An isoleucine on a strand of RlpA lies where the two helices of a small designed binder come together. RlpA, the target here, is a probable endolytic peptidoglycan transglycosylase from Bacteroidota. All the structures and binding effects below are computed, not measured, and may be mistaken.

Target sequence: MRLMILTTCIVLSGMCANAQSSKAIKLVDDFKKGIASFYHDKFEGRKTATGEVFDNDKYTAACNTLKLGSYVKVTNTSNGEVVYVRINDRMAKSNNRLIDLASVAAKKLRFQEKGVAKVKVEVVDVEEGKFGIMAQNGKLTPERKNEL

Starting minibinder: SELEFLENVYKSAYKEYKEVVKTYKKLARKAKREGTEKAKRKAEAWRKMAINEARGLKELKKMIREAEQ

Structure prediction before any mutation:
Amino acid sequence: MRLMILTTCIVLSGMCANAQSSKAIKLVDDFKKGIASFYHDKFEGRKTATGEVFDNDKYTAACNTLKLGSYVKVTNTSNGEVVYVRINDRMAKSNNRLIDLASVAAKKLRFQEKGVAKVKVEVVDVEEGKFGIMAQNGKLTPERKNEL
Amino acid sequence: SELEFLENVYKSAYKEYKEVVKTYKKLARKAKREGTEKAKRKAEAWRKMAINEARGLKELKKMIREAEQ
Repeated sequence: MRLMILTTCIVLSGMCANAQSSKAIKLVDDFKKGIASFYHDKFEGRKTATGEVFDNDKYTAACNTLKLGSYVKVTNTSNGEVVYVRINDRMAKSNNRLIDLASVAAKKLRFQEKGVAKVKVEVVDVEEGKFGIMAQNGKLTPERKNEL
Repeated sequence: SELEFLENVYKSAYKEYKEVVKTYKKLARKAKREGTEKAKRKAEAWRKMAINEARGLKELKKMIREAEQ
């Protein structure tokens, strides 16, 4: 409701203002901390907020505070494990978690047995996000230029 | 505050857990009536979901206790 009021009242000027504010925050400290969980199997095959079919084997996530299509780096702050995912879904408004991950991402962060984790979420460039997801899929060896 | 945030996460997770348990109980009764493998597998999947939700609640309680320090 409040998000709809922002978009309808000012013709996306609220989003423009948020983007300008995000640029300033990004220069100083551009991350969010919160609780992550993961999708239950009951959501397999349901459509996400972007209209995609949810797949627990794809590196995607639900988040209410980031734009759909954003790429993020998620860090499990307890163990230092990292995963890249694309935001393609929303959670119920009453859900106070920061992010819900596909099971493959929760497995990579090594918190499935606990059910939840404290995480840091950082928005990354599309190129970094796509590369990170490709590397996580295990069929592509990223070329390295660190020896040049 | 971090404590207020964690308590809000716990409250919503607890509500979600109760709904999963309620659904499991309905599916378990249906599986007992029908006796089919399909009905039994569906009930067992929801039982596993309830167990996973309970693990998350336990971990959140731990985080809340640590934040109260």

That isoleucine is the target's I35, covered by the binder's F5, L6, V9, L60 and M63. Helix 1 of the binder also reaches target N96, R97 and K118, while helix 2 runs from the target's H40 loop to K114–K118. Mutations are always in the binder, and each trial starts from, and is compared with, the working design, the best so far.

## Trial 1: F5L/S12R/L60I

Binder F5 rests on target G34 and I35, L60 rests on I35 and V116, and S12 only grazes S94–N96. The variant ranks far worse, and the prediction cannot place it reliably. Reshaping the cover over I35 or crowding the loop with arginine could each be responsible.

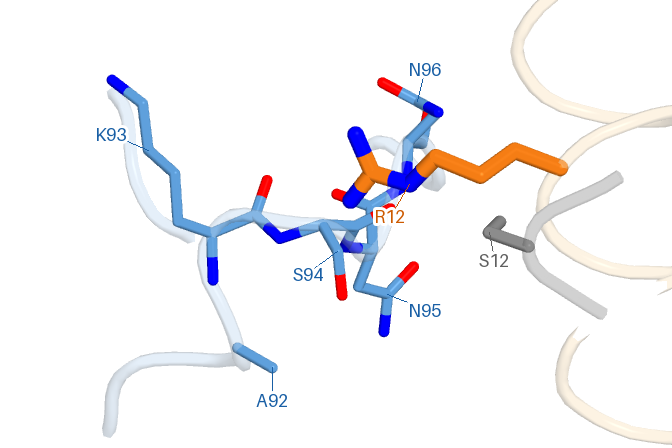
S12R near target S94, N95 and N96, overlaid on the earlier pose, with the old side chain gray, the new one orange and target residues blue. Each close-up shows one of several predicted models, with close polar atoms joined by dashes; the text counts only contacts that most of the models share.

## Trial 2: E53Q/E59W/L60S

E53 hydrogen-bonds to target H40, E59 lies against K114 and V116, and L60 bridges I35 and V116. Replacing them brings a large predicted loss, with no dependable binding arrangement. Serine probably leaves a hydrophobic patch poorly covered, though the other mutations may contribute.

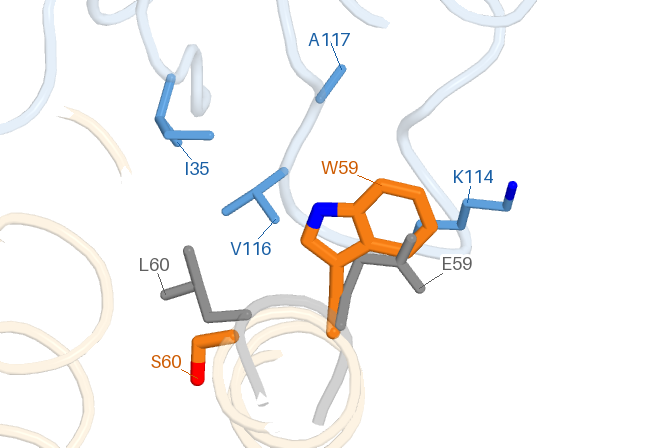
E59W/L60S overlaid on the earlier pose, with target I35, K114 and V116.

## Trial 3: M49Q

M49 lies against target H40 and K42. Glutamine scores above methionine here, and this variant becomes the working design. Q49 keeps both contacts and adds a hydrogen bond to the H40 backbone, which likely explains the gain: an amide of similar reach can pair with the loop's polar main chain. Binder K48 now touches H40 and N52 touches F38, while E53 lets go of H40.

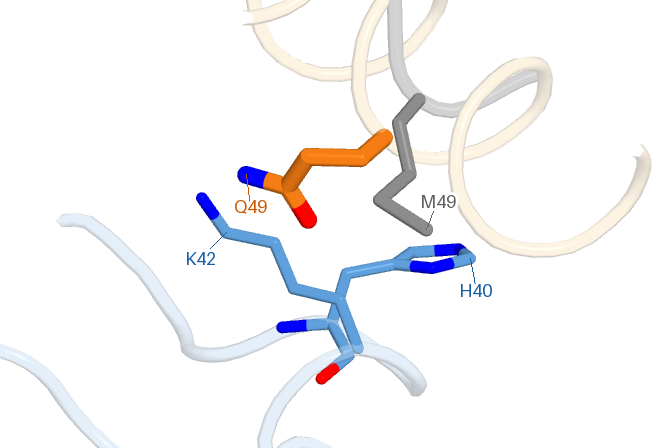
M49Q beside target H40 and K42.

## Trial 4: L6K/V9T/R55A

L6 and V9 both contact target I35, V9 also meets N96, and R55 skims Q112–G115. These mutations are predicted to destabilize the complex severely, and no reliable placement emerges. Charged and polar groups around I35 are a plausible cause, but the loss of R55 cannot be separated from them.

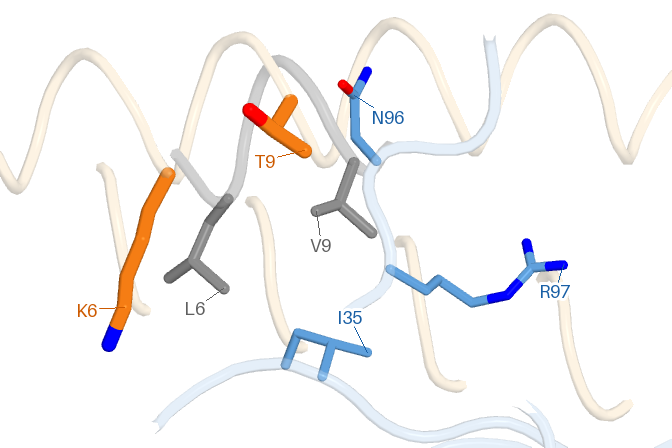
L6K/V9T overlaid on the earlier pose, with target I35, N96 and R97.

## Trial 5: F5M/K48M/N52I

F5 covers target G34 and I35, K48 touches H40, and N52 touches F38. The combination is predicted to boost binding, so all three mutations join the working design. M5 retains only I35, M48 stays on H40, and I52 spans F38 and H40, while Q49 stops packing against H40. Nonpolar side chains probably suit these two rings better, although no mutation can be credited individually.

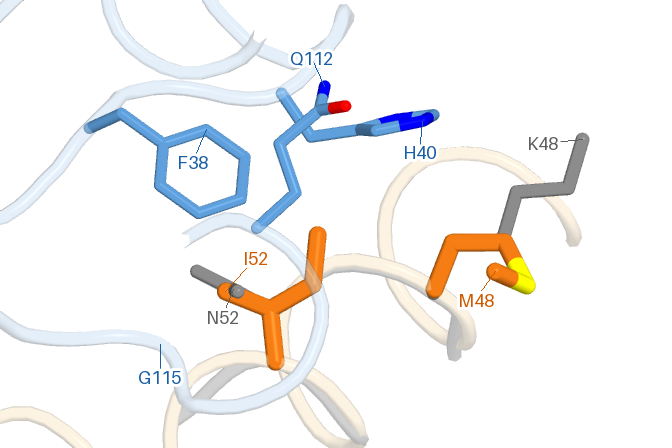
K48M/N52I with target F38 and H40.

## Trial 6: M63D

M63 stretches across target I35, A117 and K118. With aspartate, the design scores far below the working one. D63 touches only K118, and farther away the M48 contact and Q49 hydrogen bond with H40 disappear. A nearby lysine makes an acid look attractive, but a short, charged side chain seems unable to replace methionine's hydrophobic coverage.

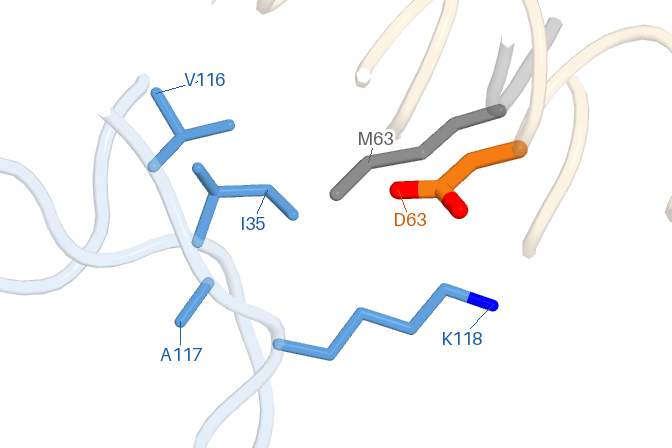
M63D near target I35, A117 and K118.

## Trial 7: R55Y

R55 makes only glancing contact with target Q112–G115. Tyrosine is predicted to diminish binding sharply, leaving the binder without a well-defined position. The sparse original contacts do not explain this; perhaps a rigid ring fits poorly where arginine can bend away.

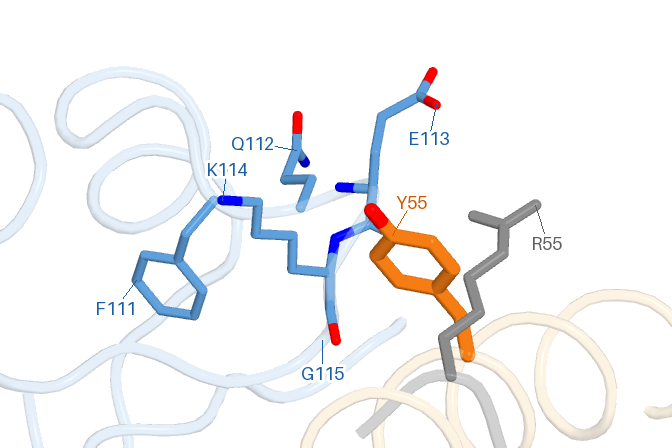
R55Y overlaid on the earlier pose, beside target F111–G115.

## Trial 8: W46P/E53D/L60F

W46 leans on target K42, E53 barely reaches it, and L60 sits on I35 and V116. The result is a large predicted loss. F60 keeps leucine's partners and D53 hydrogen-bonds to H40, but P46 has no lasting contact, M48 leaves H40, and Q49 loses its backbone bond. Proline cannot donate a helical hydrogen bond and may distort this part of helix 2.

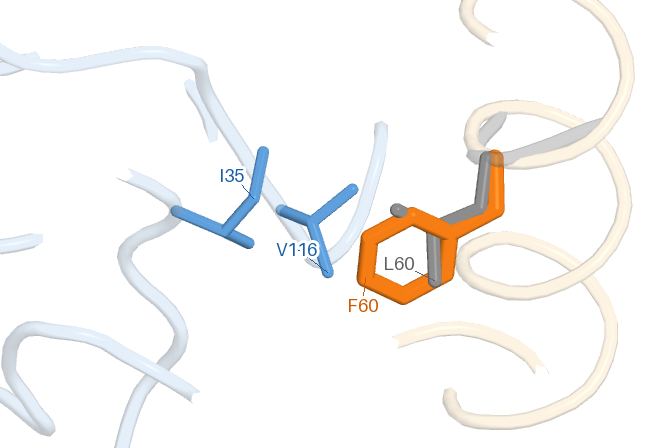
L60F against target I35 and V116.

## Trial 9: N8S/A45P/E59G

N8 makes a backbone hydrogen bond with target N96, A45 touches D41, and E59 contacts K114 and V116. This variant ranks worse. S8 adds a hydrogen bond to N96 and P45 shifts to K42, but G59 hardly reaches its neighbours, and the backbone bond between binder G56 and target K114 is lost. Glycine and proline both tend to weaken helices, which may outweigh the added contacts.

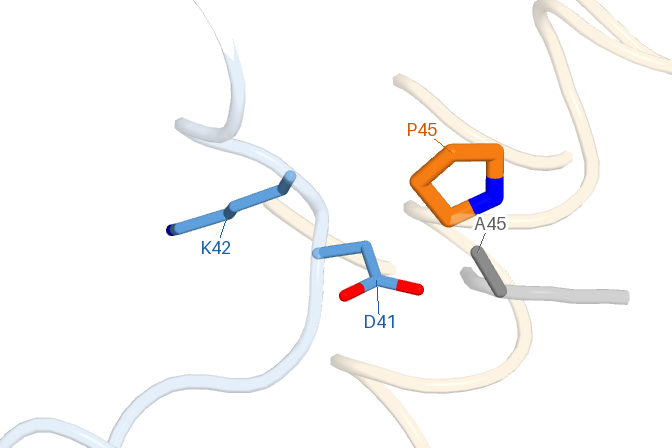
A45P beside target D41 and K42.

## Trial 10: M5Q/W46Y/L60W

M5 contacts target I35, W46 contacts K42, and L60 contacts I35 and V116. The variant scores far below the working design and cannot be positioned with confidence. Tryptophan may be too bulky at position 60, or glutamine too polar for I35; W46Y cannot be excluded either.

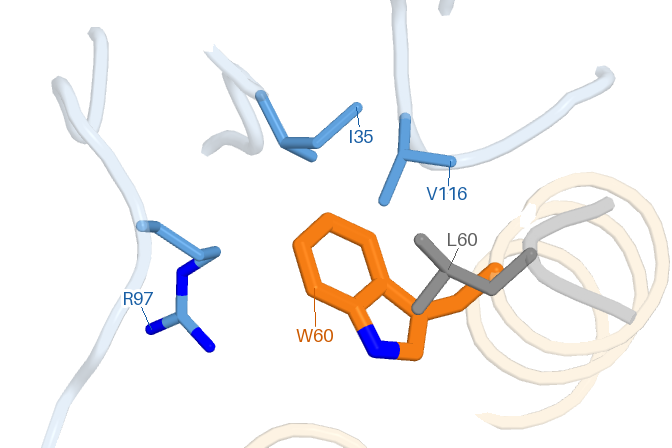
L60W overlaid on the earlier pose, with target I35, R97 and V116.

## Trial 11: E59I

E59 lies along target K114 and V116. Isoleucine alone is predicted to destabilize the complex greatly, and the binding geometry becomes uncertain. Glutamate may fit because its flexible stem can lie on valine while its charge stays near lysine, a combination that a branched hydrocarbon cannot offer.

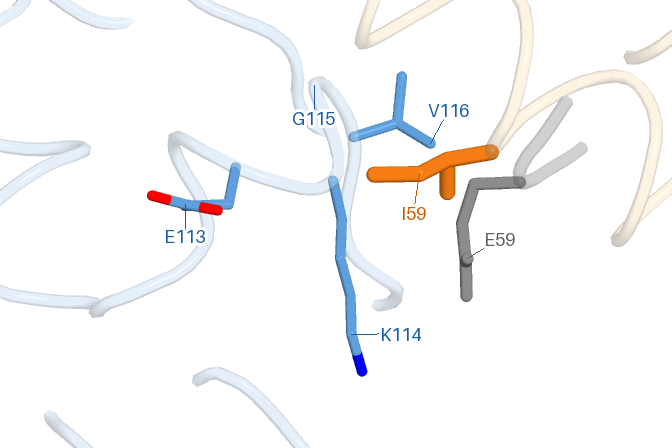
E59I overlaid on the earlier pose, beside target K114 and V116.

## Trial 12: N8T/I52M/L60Y

N8 bonds to target N96, I52 covers F38 and H40, and L60 covers I35 and V116. Changing them ranks far worse. Y60 keeps both partners, but T8 loses the backbone bond and M52 loses F38. The bonds from Q49 to H40 and from G56 to K114 also vanish, suggesting that helix 2 sits differently, perhaps pushed by the larger ring.

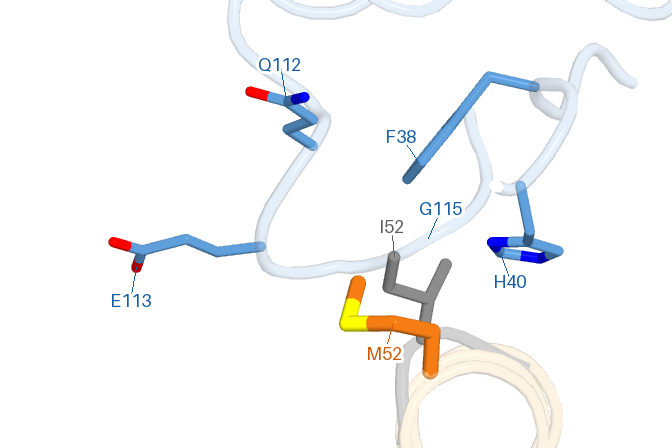
I52M near target F38 and H40.

## Trial 13: M48K/I52N/E59Y

M48 rests on target H40, I52 on F38 and H40, and E59 on K114 and V116. A large predicted loss follows, with no trustworthy model of the complex. K48 and N52 were compatible with a defined complex earlier, so suspicion falls on E59Y, though the reversions may add to the damage.

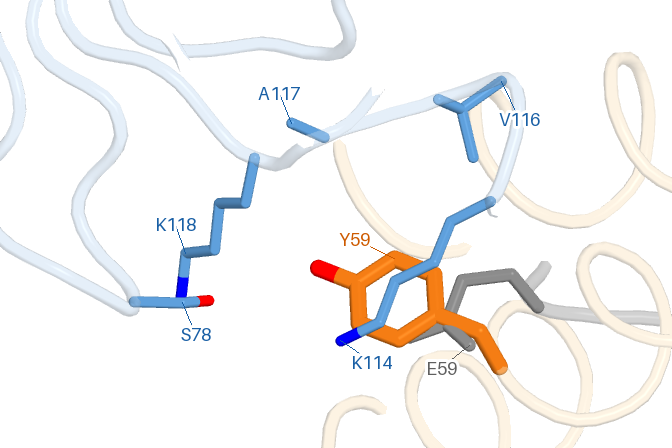
E59Y with target K114, V116 and K118.

## Trial 14: A13S/Y14K/E53R

A13 just brushes target R97, Y14 has no consistent target contact, and E53 grazes K42. Together the mutations give a predicted gain and enter the working design. R53 forms a salt bridge with D100 and hydrogen-bonds to S37 and the F38 backbone. S13 bonds to R97, Q49 gains a bond to the F38 backbone, and K14 stays off the target. This polar network likely outweighs the like-charge pairings of R53 with R97 and binder E16 with D100, but the mutations' shares are unknown.

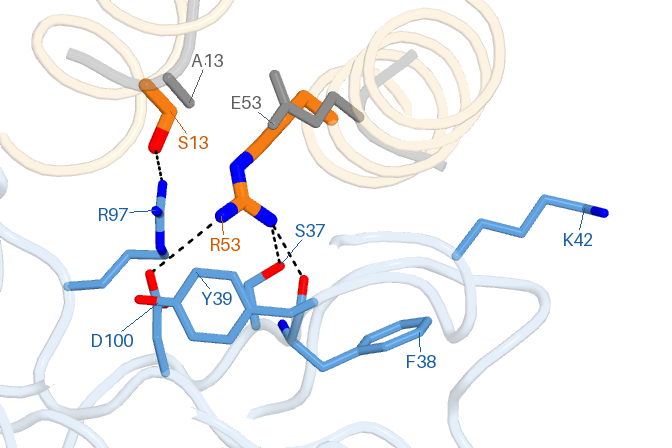
A13S/E53R with target S37, F38, R97 and D100.

## Trial 15: L6M

L6 is part of the cover over target I35. With methionine, the design ranks about the same, so leucine stays. M6 only skims I35 and K118, and binder M63 loses I35. The lighter contact has no clear cost, suggesting some tolerance for another nonpolar residue here.

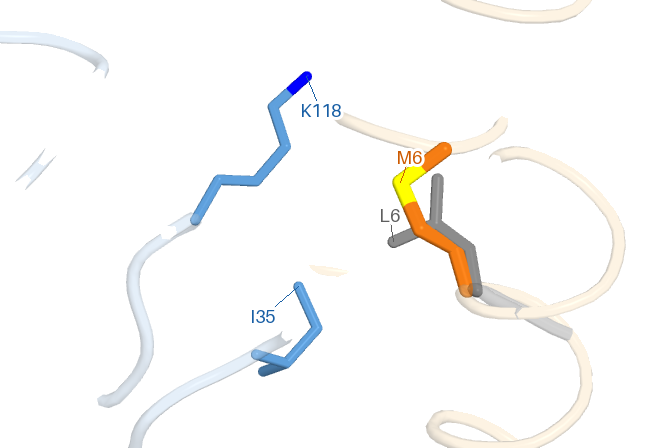
L6M near target I35 and K118.

## Trial 16: S12H/A45V/Q49R

S12 bonds to the target's N96 backbone, A45 touches K42, and Q49 bonds to the backbones of F38 and H40. These larger side chains are predicted to diminish binding substantially. H12 moves to S94 and N95, V45 to F43, and R49 bonds to the D41 backbone instead. The salt bridge from R53 to D100 also breaks, so the new contacts apparently come at the expense of a better-fitting network.

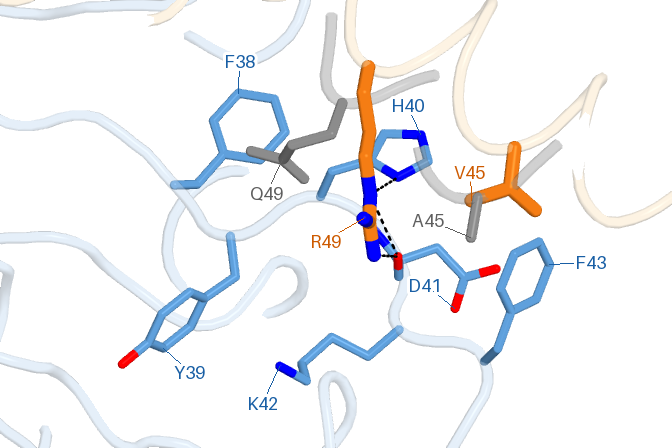
A45V/Q49R along target F38–F43.

## Trial 17: E16N/E44I/R53N

E16 forms a salt bridge with target R97, R53 engages S37, F38 and D100, and E44 has no stable target contact. The variant scores below the working design. None of the new residues holds the target, and binder S12 and S13 lose their hydrogen bonds. Asparagine is uncharged and probably too short at both positions, though this trial cannot apportion the loss.

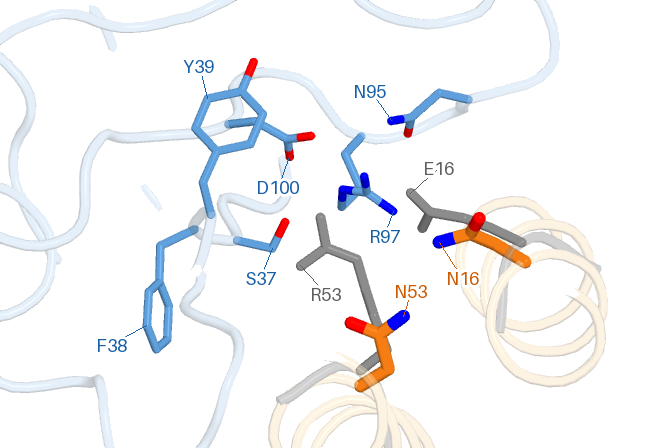
E16N/R53N near target S37, F38, R97 and D100.

## Trial 18: M48E

M48 lies against target H40. Glutamate is predicted to destabilize the complex. E48 scarcely touches the histidine, and Q49 loses both backbone hydrogen bonds. Methionine's nonpolar contact with the ring may therefore help hold its neighbour in place.

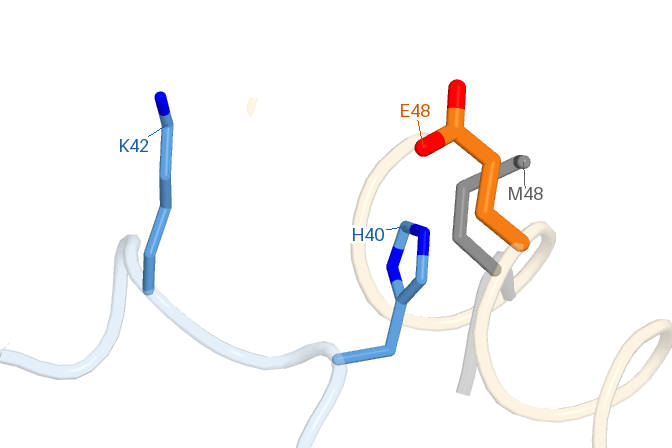
M48E beside target H40 and K42.

## What the target wants

The best design comes from trial 14. It carries F5M/A13S/Y14K/K48M/M49Q/N52I/E53R and ranks far better than the start, with a confidently predicted interface.

Final sequence: SELEMLENVYKSSKKEYKEVVKTYKKLARKAKREGTEKAKRKAEAWRMQAIIRARGLKELKKMIREAEQ

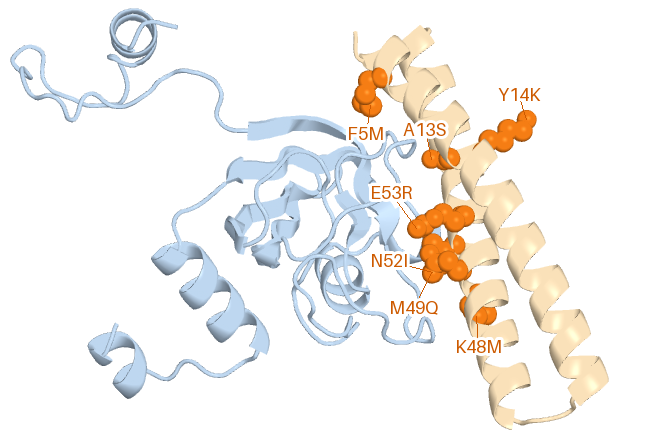
The final complex, with the target pale blue, the binder pale orange and side chains that differ from the start as orange spheres.

The predictions favor nonpolar side chains at binder positions 5, 6, 9, 60 and 63 around target I35, with L60 also covering V116. Target F38 and H40 suit the nonpolar I52 and M48, alongside Q49, whose amide bonds to their backbone. The polar patch favors a long, positive R53 reaching S37 and D100, small hydroxyl-bearing S12 and S13 at N96 and R97, and acidic E16 at R97. Binder E2 pairs with target K118, and N8 bonds to N96. Near target K114, the models favor keeping R55, E59 and the backbone bond from G56.

The clearest things to avoid, each tested alone, are acids at binder positions 48 and 63, tyrosine at 55 and isoleucine at 59. Replacing L60, adding proline to helix 2 and placing polar groups over target I35 at positions 5, 6 or 9 also look unfavorable, although that evidence comes only from combined mutations.